# Editing a helical minibinder against an FeS cluster biogenesis protein

The target was a protein containing an iron-sulfur (FeS) cluster biogenesis domain.

Target sequence: MNMTEKTISINIKPDAKEVIEKNNPDNKILLLALNDGSNKYSKLGGTCTIGANFQFVVLDEKDPKYDIKVDNNVGFDLWTSSDELSFFEDGLVVNARNSTLSLSDNSGTLDGAVSVEQYVPQKLTKKEMQEGKTC

Starting minibinder, 93 residues: SLQAQARAILEEAKRKYGDDMAREILRLMAELREMMAPLAEAAKTSPEAAREMERKAEIAFDGMKYYLKHKKEFTKKEGEEYVRELMARVANN

Backbone model:
């Protein structure tokens, strides 16, 4: 039975809208993606932290893996996948404080420091790979 | 790496204990990440801060693995006390 597909919605607060628009001024395709090393968008070498859980990724071209539409109140072309969906409860909210995005749901904070990154499909430099290894 | 270790814990939580446990661990990671944010920033340019970050992260990972293994043995109050104590251990060590 193929009844597991779900449209989800997210409430994007005004300060978060500003941060996202600043980093995606052309309103390109936007992903809500895990930032944990499990996918090609995950930031290599960018974290000396625990729990780099989520990010927004700006894309020039749609990625067929991310085929779940995320309805939102600001008109972003926002998508996610079933991998991310398994972590969400109802009531998703994106807010910003001091230009830092946070993602939460009705059960609490999912990530207090969500980034917005333009995806550039380029080979990693030797320096970038080394930075990912040193933390 | 820290990212790889965090992913492994989260995947184990989801695989062995289900989506609810994975969400609990993810929220605990978010709290630990917030607490450690100043140290993580310093670690970008300071080898001493990077070593301290690695040490605190190991305490956090060991604590999360223990929580995962023993969650069913805790009362609600005991689980909350464990998490508070883990946060304090990471902060102070």
């Amino acid at each position: 039975m193929n009844m597991t597909e779900k449209t989800i919605s997210i409430n994007i607060k005004p300060d978060a809208k500003e941060v996202i628009e600043k980093n995606n001024p052309d309103n390109k395709i936007l992903l809500l993606a895990l930032n944990d090393g499990s996918n090609k968008y995950s930031k290599l070498g960018g974290t000396c932290t625990i729990g780099a859980n989520f990010q927004f990724v700006v894309l020039d071209e749609k990625d067929p893996k991310y085929d779940i539409k995320v309805d939102n109140n600001v008109g972003f072309d926002l998508w996610t996948s079933s991998d991310e969906l398994s972590f969400f409860e109802d009531g998703l909210v994106v807010n910003a404080r001091n230009s830092t995005l946070s993602l939460s749901d009705n059960s609490g904070t999912l990530d207090g420091a969500v980034s917005v990154e333009q995806y550039v499909p380029q080979k990693l430099t030797k320096k970038e790979m080394q930075e990912g290894k040193t933390c | 790496s820290l990212q790889a270790q965090a992913r492994a814990i989260l995947e184990e939580a989801k695989r062995k204990y289900g989506d609810d446990m994975a969400r609990e661990i993810l929220r605990l990671m978010a709290e630990l990440r917030e607490m450690m944010a100043p140290l993580a920033e310093a670690a970008k340019t300071s080898p001493e801060a990077a070593r301290e970050m690695e040490r605190k992260a190991e305490i956090a990972f060991d604590g999360m693995k223990y929580y995962l293994k023993h969650k069913k043995e805790f009362t609600k109050k005991e689980g909350e006390e464990y998490v508070r104590e883990l946060m304090a251990r990471v902060a102070n060590n």

The site consisted largely of loops. It offered hydrophobic side chains (target Ile50, Phe54, Phe87 and Leu110), acidic ones (target Glu89, Asp105 and Asp111) and backbone available for hydrogen bonds. Three binder helices contacted it.

None of these binders was made or tested, and all structures and outcomes are computed predictions. Each round applied edits to the best design so far and was judged against it. Edited residues and numbered helices always belong to the binder.

## Round 1: L10Y + K14Y + R33E

In helix 1, Leu10 grazed target Phe87 and Lys14 hydrogen-bonded to target Ser86. Arg33 in helix 2 lay along target Ile50 to Ala52, bonding to the Gly51 backbone and forming a salt bridge with Asp111.

The modelled interface deteriorated sharply, and no reliable binding pose emerged. Glutamate may have been repelled by target Asp111, although the bulky tyrosines could also have contributed.

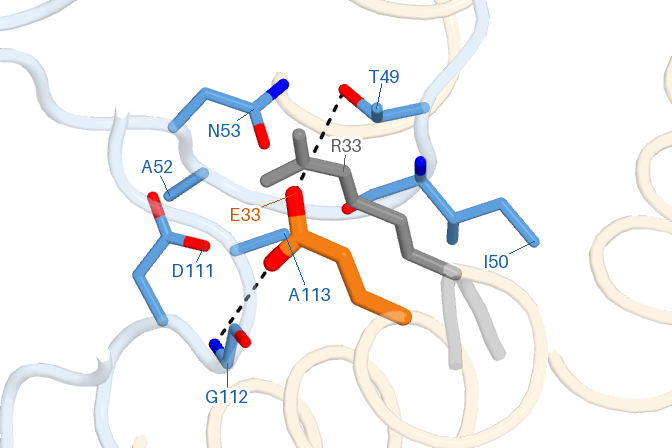
R33E, with the old side chain gray, the new one orange and target residues, including Ile50 and Asp111, blue. Dashes in these pictures mark polar contacts in a single prediction; the text follows the consensus of the predictions, so the two can differ.

## Round 2: M29V + R33M + E34L

All three positions lay in helix 2. Met29 rested on target Ile50, Arg33 paired with target Asp111, and Glu34 brushed target Gly112.

The edits were predicted to destabilize the complex greatly, leaving its geometry uncertain. Valine has less reach than methionine, and methionine cannot replace arginine's polar bonds, so both packing and pairing may have suffered.

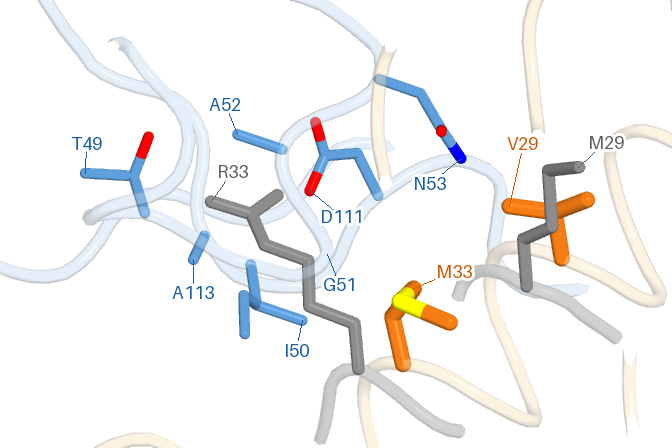
R33M and M29V near target Ile50, Gly51 and Asp111.

## Round 3: A22L + L26E + A30Q

Leu26 in helix 2 sat among target Asn53, Phe54, Phe87 and Leu110. A turn to either side, Ala22 skimmed target Phe87, and Ala30 skimmed target Asn53 and Thr109 to Asp111.

The predicted effect was strongly negative, and the binder could not be placed confidently. Burying a charge in a hydrophobic patch is costly, making L26E a plausible cause, though the enlarged neighbours may have added crowding.

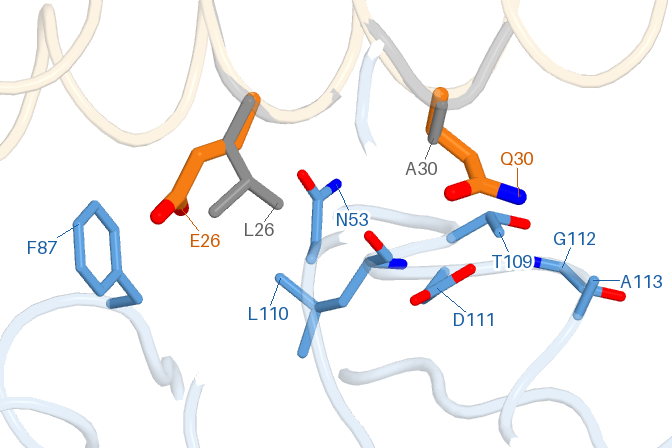
L26E and A30Q, laid onto the earlier pose, near target Phe87 and Leu110.

## Round 4: D19Y + E34R + F61T

Asp19 and Glu34 in helix 2 lightly touched target Ser86 and Gly112, respectively. Phe61 in helix 3 leaned on target Ile50.

The modelled interface deteriorated, with no dependable pose to inspect. One possibility is that small, polar threonine left target Ile50 less well covered than the aromatic ring had.

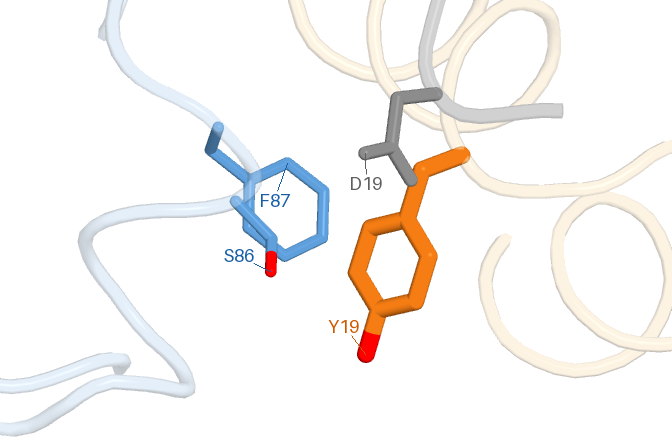
D19Y beside target Ser86 and Phe87.

## Round 5: R33W + M53I

Arg33 held its salt bridge to target Asp111, while Met53 in helix 3 lay against target Cys48 and Thr49.

The predicted effect was roughly neutral, and the starting design was retained. Trp33 hydrogen-bonded to target Asp111 and covered Thr49, Gly51 and Ala113, while Ile53 met target Cys135 instead. Binder Lys14 lost its bond to target Ser86, and binder Arg23 its packing against Glu89. A positive charge at position 33 thus seemed dispensable here, perhaps because tryptophan also combines a broad surface with a hydrogen-bond donor.

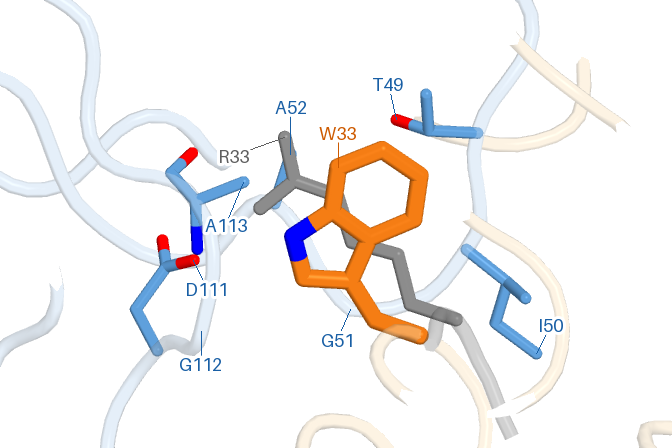
R33W among target Thr49, Gly51, Asp111 and Ala113.

## Round 6: D20E + R27K

In helix 2, Asp20 sat near the like charge of target Glu89. Arg27 formed a salt bridge with target Asp105 and touched Ser107.

The modelled interface improved greatly, and both edits were carried forward. Lys27 bridged target Glu89 as well as Asp105 and lay against Ser107, Gly108 and Leu110. Glu20 made no persistent target contact. Better charge pairing and relief of repulsion may both have helped, even though each edit preserved its residue's charge.

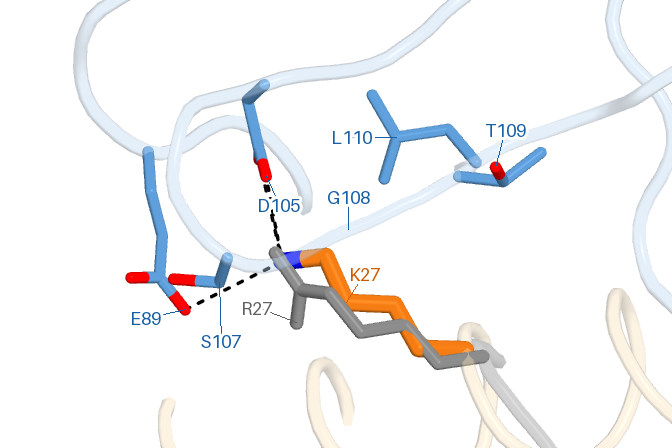
R27K with target Glu89, Asp105 and Ser107.

## Round 7: K27L + M36L

Lys27 now linked target Glu89 and Asp105. Farther along helix 2, Met36 contacted target Ile50.

This pair was predicted to destabilize the complex severely and yielded no trustworthy pose. Leucine cannot form salt bridges, so the target's acids probably lost a partner. Its branched shape may also have fitted poorly at position 36.

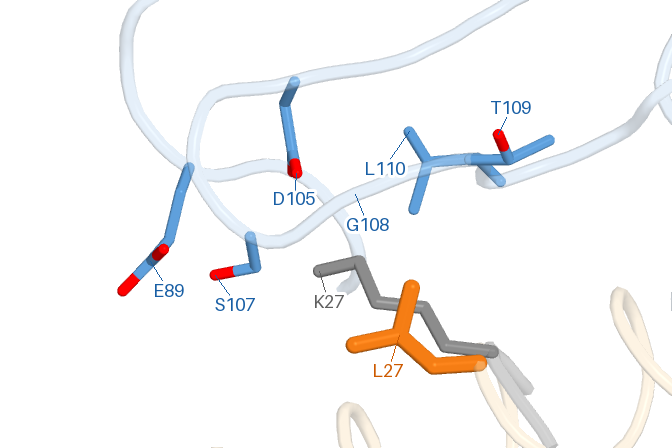
K27L facing target Glu89 and Asp105.

## Round 8: A30H + L32V

In the best design so far, helix 2 placed Ala30 against target Thr109 and Leu32 against target Ile50.

A large deterioration of the modelled interface followed, and the binder's placement became uncertain. Histidine may have been too big for the space beside the target strand, while valine may have fallen short of Ile50.

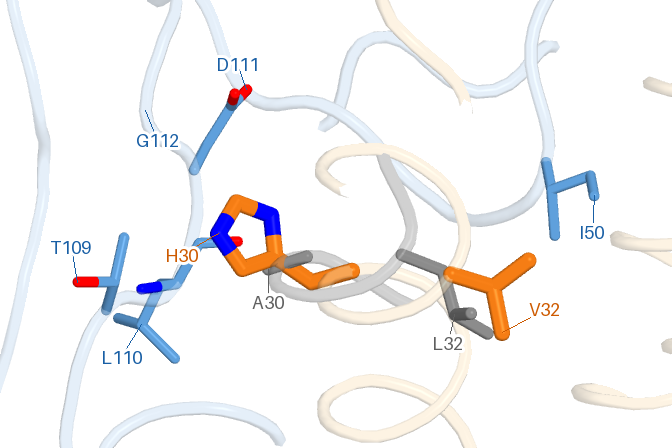
A30H and L32V near target Thr109 and Ile50.

## Round 9: D19Y + R23M

Asp19 only brushed target Ser86. Arg23, also in helix 2, bonded to that residue's backbone, rested on target Phe87 and formed a salt bridge with Glu89.

The predicted effect was heavily negative, with no convincing pose. Losing arginine's polar bonds is a reasonable explanation, but D19Y also appeared in the unfavourable round 4 and could share the blame.

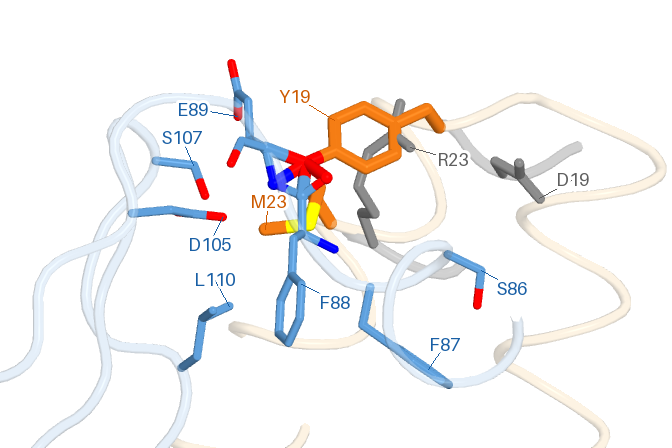
R23M and D19Y beside target Ser86, Phe87 and Glu89.

## Round 10: Q3K + M29L

Gln3 in helix 1 bonded to the backbone of target Asn35 and touched Asp36 and Thr47. Met29 lay on target Ile50.

The modelled interface deteriorated markedly. Lys3 hydrogen-bonded to target Asn35 and Lys43, and binder Arg33 gained a bond to target Ala113, but Leu29 only grazed target Ile50 and Asn53. The added polar bonds, which must compete with water, perhaps could not repay the loss of hydrophobic packing.

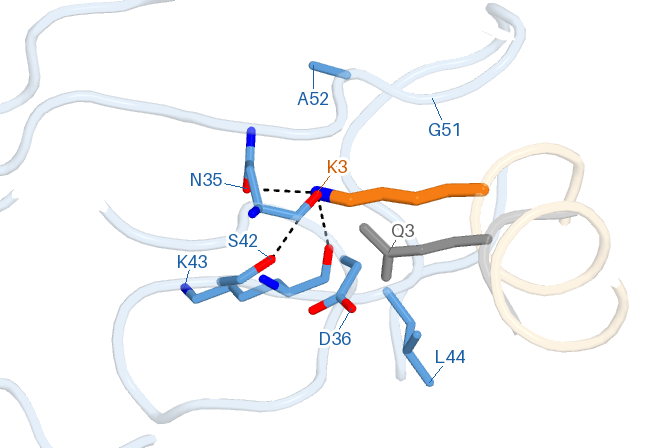
Q3K near target Asn35, Asp36 and Lys43.

## Round 11: A6Y + K27Q

Ala6 in helix 1 scarcely reached target Ile50 and Gly51, while Lys27 paired with target Glu89 and Asp105.

Together the edits were predicted to destabilize the complex substantially. Tyr6 hydrogen-bonded to target Asn53, and binder Gln3 and Arg33 gained bonds to the target backbone. However, Gln27 made only a hydrogen bond to target Ser107, and binder Leu32 left Ile50. The missing salt bridges and packing probably outweighed the gains.

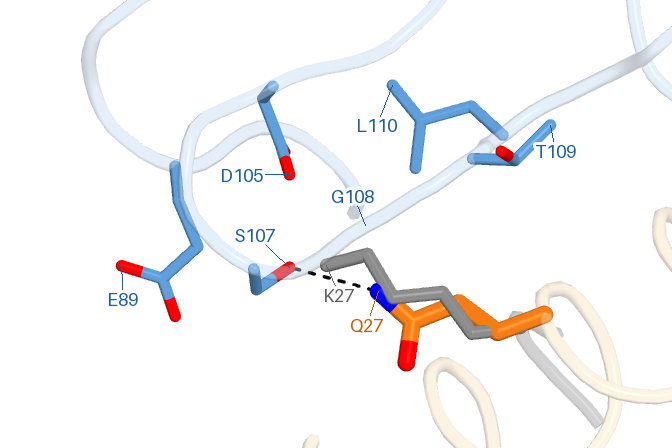
K27Q near target Glu89, Asp105 and Ser107.

## Round 12: K27Q + A40T + K44T

Along helix 2, Lys27 held its salt bridges, Ala40 had no lasting target contact, and Lys44 touched target Cys135.

The predicted effect was very negative, and no pose could be trusted. A second setback involving K27Q, with different accompanying edits, suggested that a neutral polar side chain could not stand in for lysine.

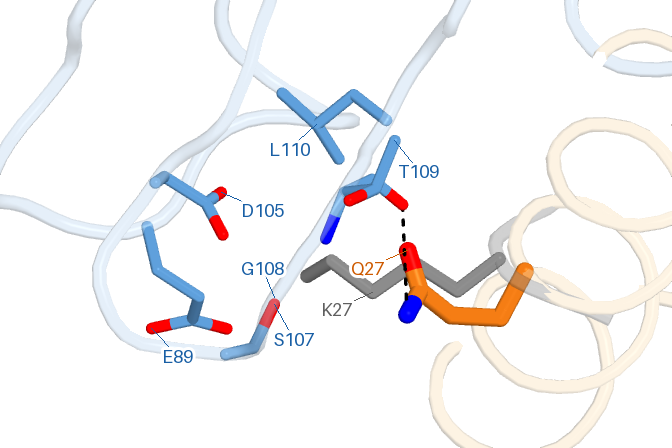
K27Q with target Glu89, Asp105 and Leu110.

## Round 13: L2F + M29Y

Leu2, at the start of helix 1, rested on target Thr49, and Met29 on neighbouring target Ile50.

The modelled interface deteriorated severely, leaving no clear arrangement of the partners. Rigid aromatic rings may have fitted this loop less readily than the aliphatic chains they replaced.

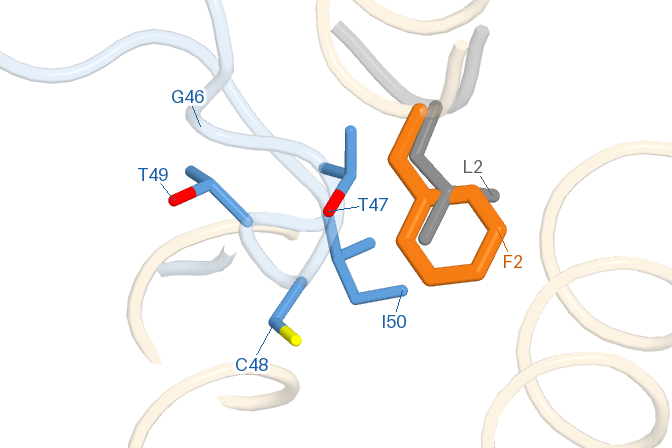
L2F beside target Thr47, Cys48 and Thr49.

## Round 14: L2N + A37R + A42E

Leu2 contacted target Thr49, whereas Ala37 and Ala42 in helix 2 had no consistent target partners.

These edits were predicted to stabilize the complex, and all three were carried forward. Asn2 stayed against target Thr49 and hydrogen-bonded to the backbones of Thr47 and Thr49. Arg37 brushed target Gly112 and Ala113, while Glu42 made no steady contact. Binder Gln3 gained contacts with target Gly37 and Lys43, and binder Glu34 settled against Gly112. Asparagine's amide suits exposed loop backbone and offers a likely explanation, although its contribution was not isolated.

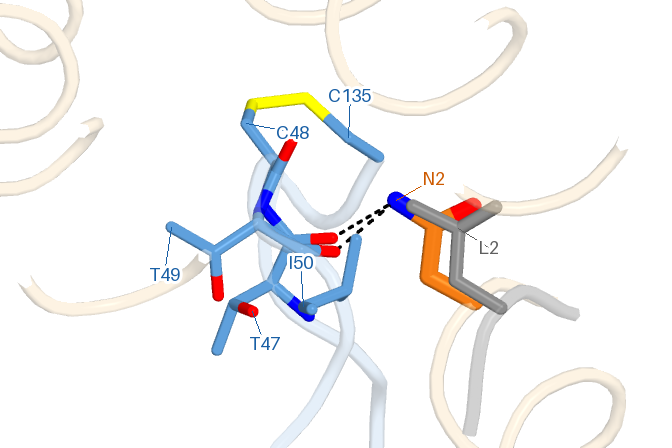
L2N alongside target Thr47, Cys48 and Thr49.

## Round 15: R37I + M64L

Both original contacts were marginal: Arg37 with target Gly112 and Ala113, and Met64 in helix 3 with target Ile50.

The predicted effect was strongly negative. Neither replacement kept a target contact. Despite some gains elsewhere, binder Asn2 and Leu26 lost hydrogen bonds to target Thr47 and Asn53, respectively, and binder Arg7 lost packing against target Gly37. Peripheral residues may therefore have influenced how the whole binder sat.

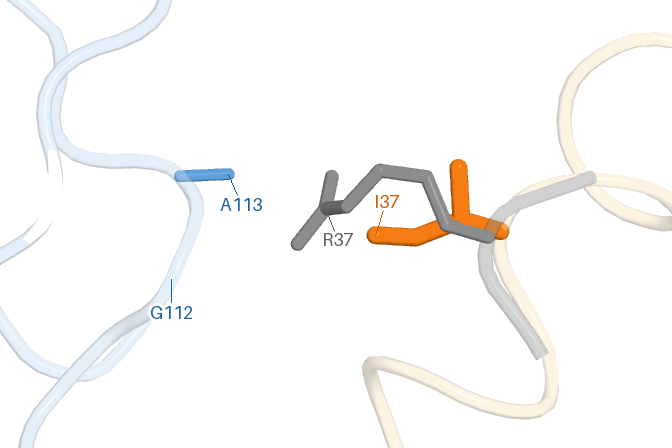
R37I near target Gly112 and Ala113.

## Round 16: K14Y + L26V

Lys14 bonded to target Ser86, and Leu26 nestled among target Asn53, Phe54, Phe87 and Leu110.

The modelled interface deteriorated greatly, without a reliable pose. Valine is hydrophobic but may have been too short to fill the patch. K14Y, also present in round 1, remained another possible cause.

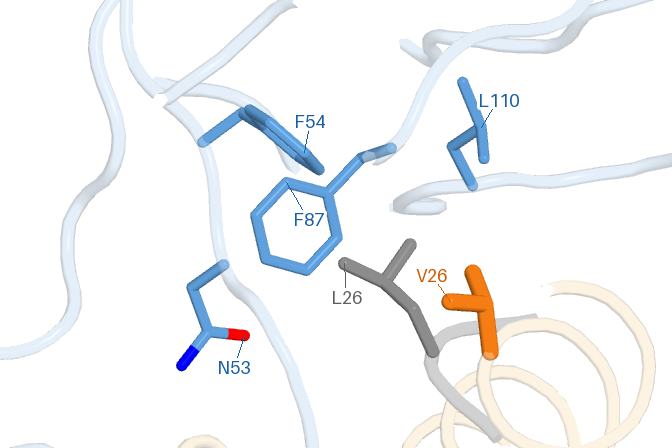
L26V among target Asn53, Phe54, Phe87 and Leu110.

## Round 17: Q3Y + R7L + F61V

In helix 1, Gln3 bonded to the backbone of target Lys43, and Arg7 to that of target Asp36 and Gly37. Phe61 covered target Ile50.

The combination was predicted to destabilize the complex considerably. Tyr3 kept the bond to target Lys43 and spread over the adjoining loop, but Leu7 merely touched target Asp36. Val61 hardly reached target Ile50, binder Met29 lost its packing there, and binder Asn2 released target Thr49. These losses probably exceeded anything tyrosine supplied.

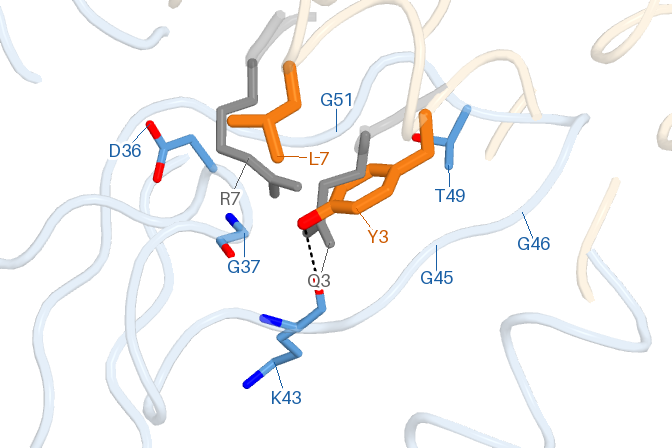
Q3Y and R7L near target Asp36, Gly37, Lys43 and Gly46.

## Round 18: K27R + R37G + M53R

Lys27 bridged target Glu89 and Asp105, Arg37 skimmed target Gly112 and Ala113, and Met53 lay against target Cys48 and Thr49.

A large negative effect was predicted. Arg53 preserved methionine's contacts and Gly37 had none, while Arg27 touched target Ser107 without either salt bridge. Together with round 6, this suggested that shape mattered alongside charge at position 27, although glycine may also have loosened helix 2.

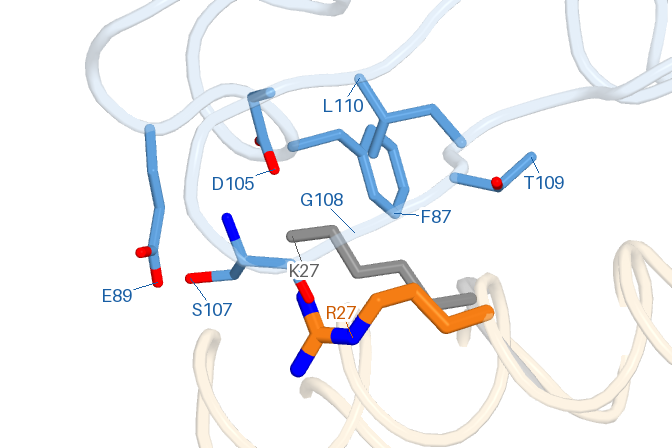
K27R near target Glu89, Asp105 and Ser107.

## Round 19: Q3N + E34S

Gln3 touched target Asp36 and Gly37 and bonded to the Lys43 backbone. Glu34 rested against target Gly112.

The modelled interface deteriorated steeply, and the pose was left unresolved. Both replacements were polar but shorter, so they may have failed to reach their partners.

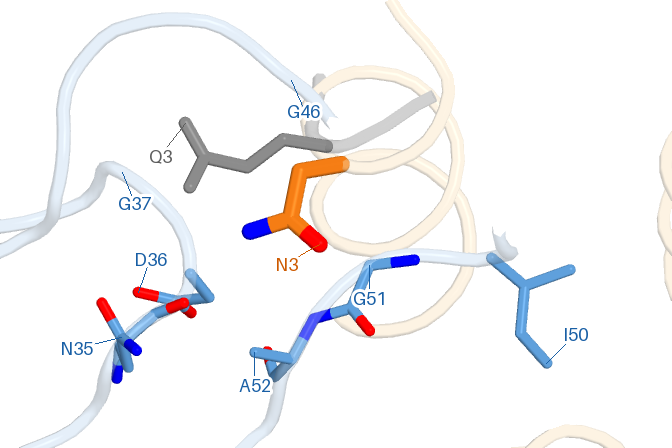
Q3N, laid onto the earlier pose, near target Asn35, Asp36 and Gly37.

## The resulting design

The best design came from round 14 and carried L2N + D20E + R27K + A37R + A42E. Its interface was confidently modelled and greatly improved over the start.

Final sequence: SNQAQARAILEEAKRKYGDEMAREILKLMAELREMMRPLAEEAKTSPEAAREMERKAEIAFDGMKYYLKHKKEFTKKEGEEYVRELMARVANN

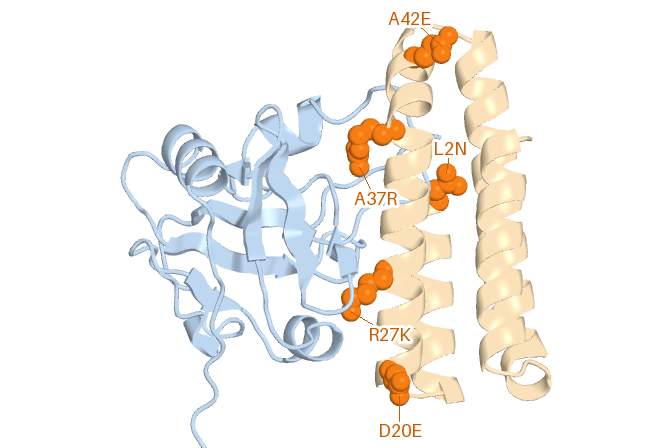
The final complex, with the target pale blue, the binder pale orange and side chains that differ from the start as orange spheres.

## What this target wants from a binder

The predictions favoured a hydrophobic centre carried mainly by helix 2. Binder Leu26 filled the patch around target Phe87 and Leu110, while binder Met29, Leu32, Met36 and Phe61 surrounded target Ile50. Binder Met53 covered the adjacent loop, and small Ala30 fitted against target Thr109.

Around that centre, they favoured partners for the target's acids: binder Arg23 for Glu89, binder Lys27 for both Glu89 and Asp105, and a large hydrogen-bond donor at position 33 for Asp111, with arginine retained and tryptophan apparently tolerated. In helix 1, the preferred residues were polar, with Asn2, Gln3 and Arg7 bonding to loop backbone and Lys14 to target Ser86.

Because edits always came in groups, the lessons for single positions remain inferences. The predictions argued against replacing Lys27, even with arginine, placing acids in the hydrophobic patch or against target acids, shortening the central hydrophobic side chains, and enlarging Ala30. They favoured new polar contacts when the existing packing and salt bridges were preserved.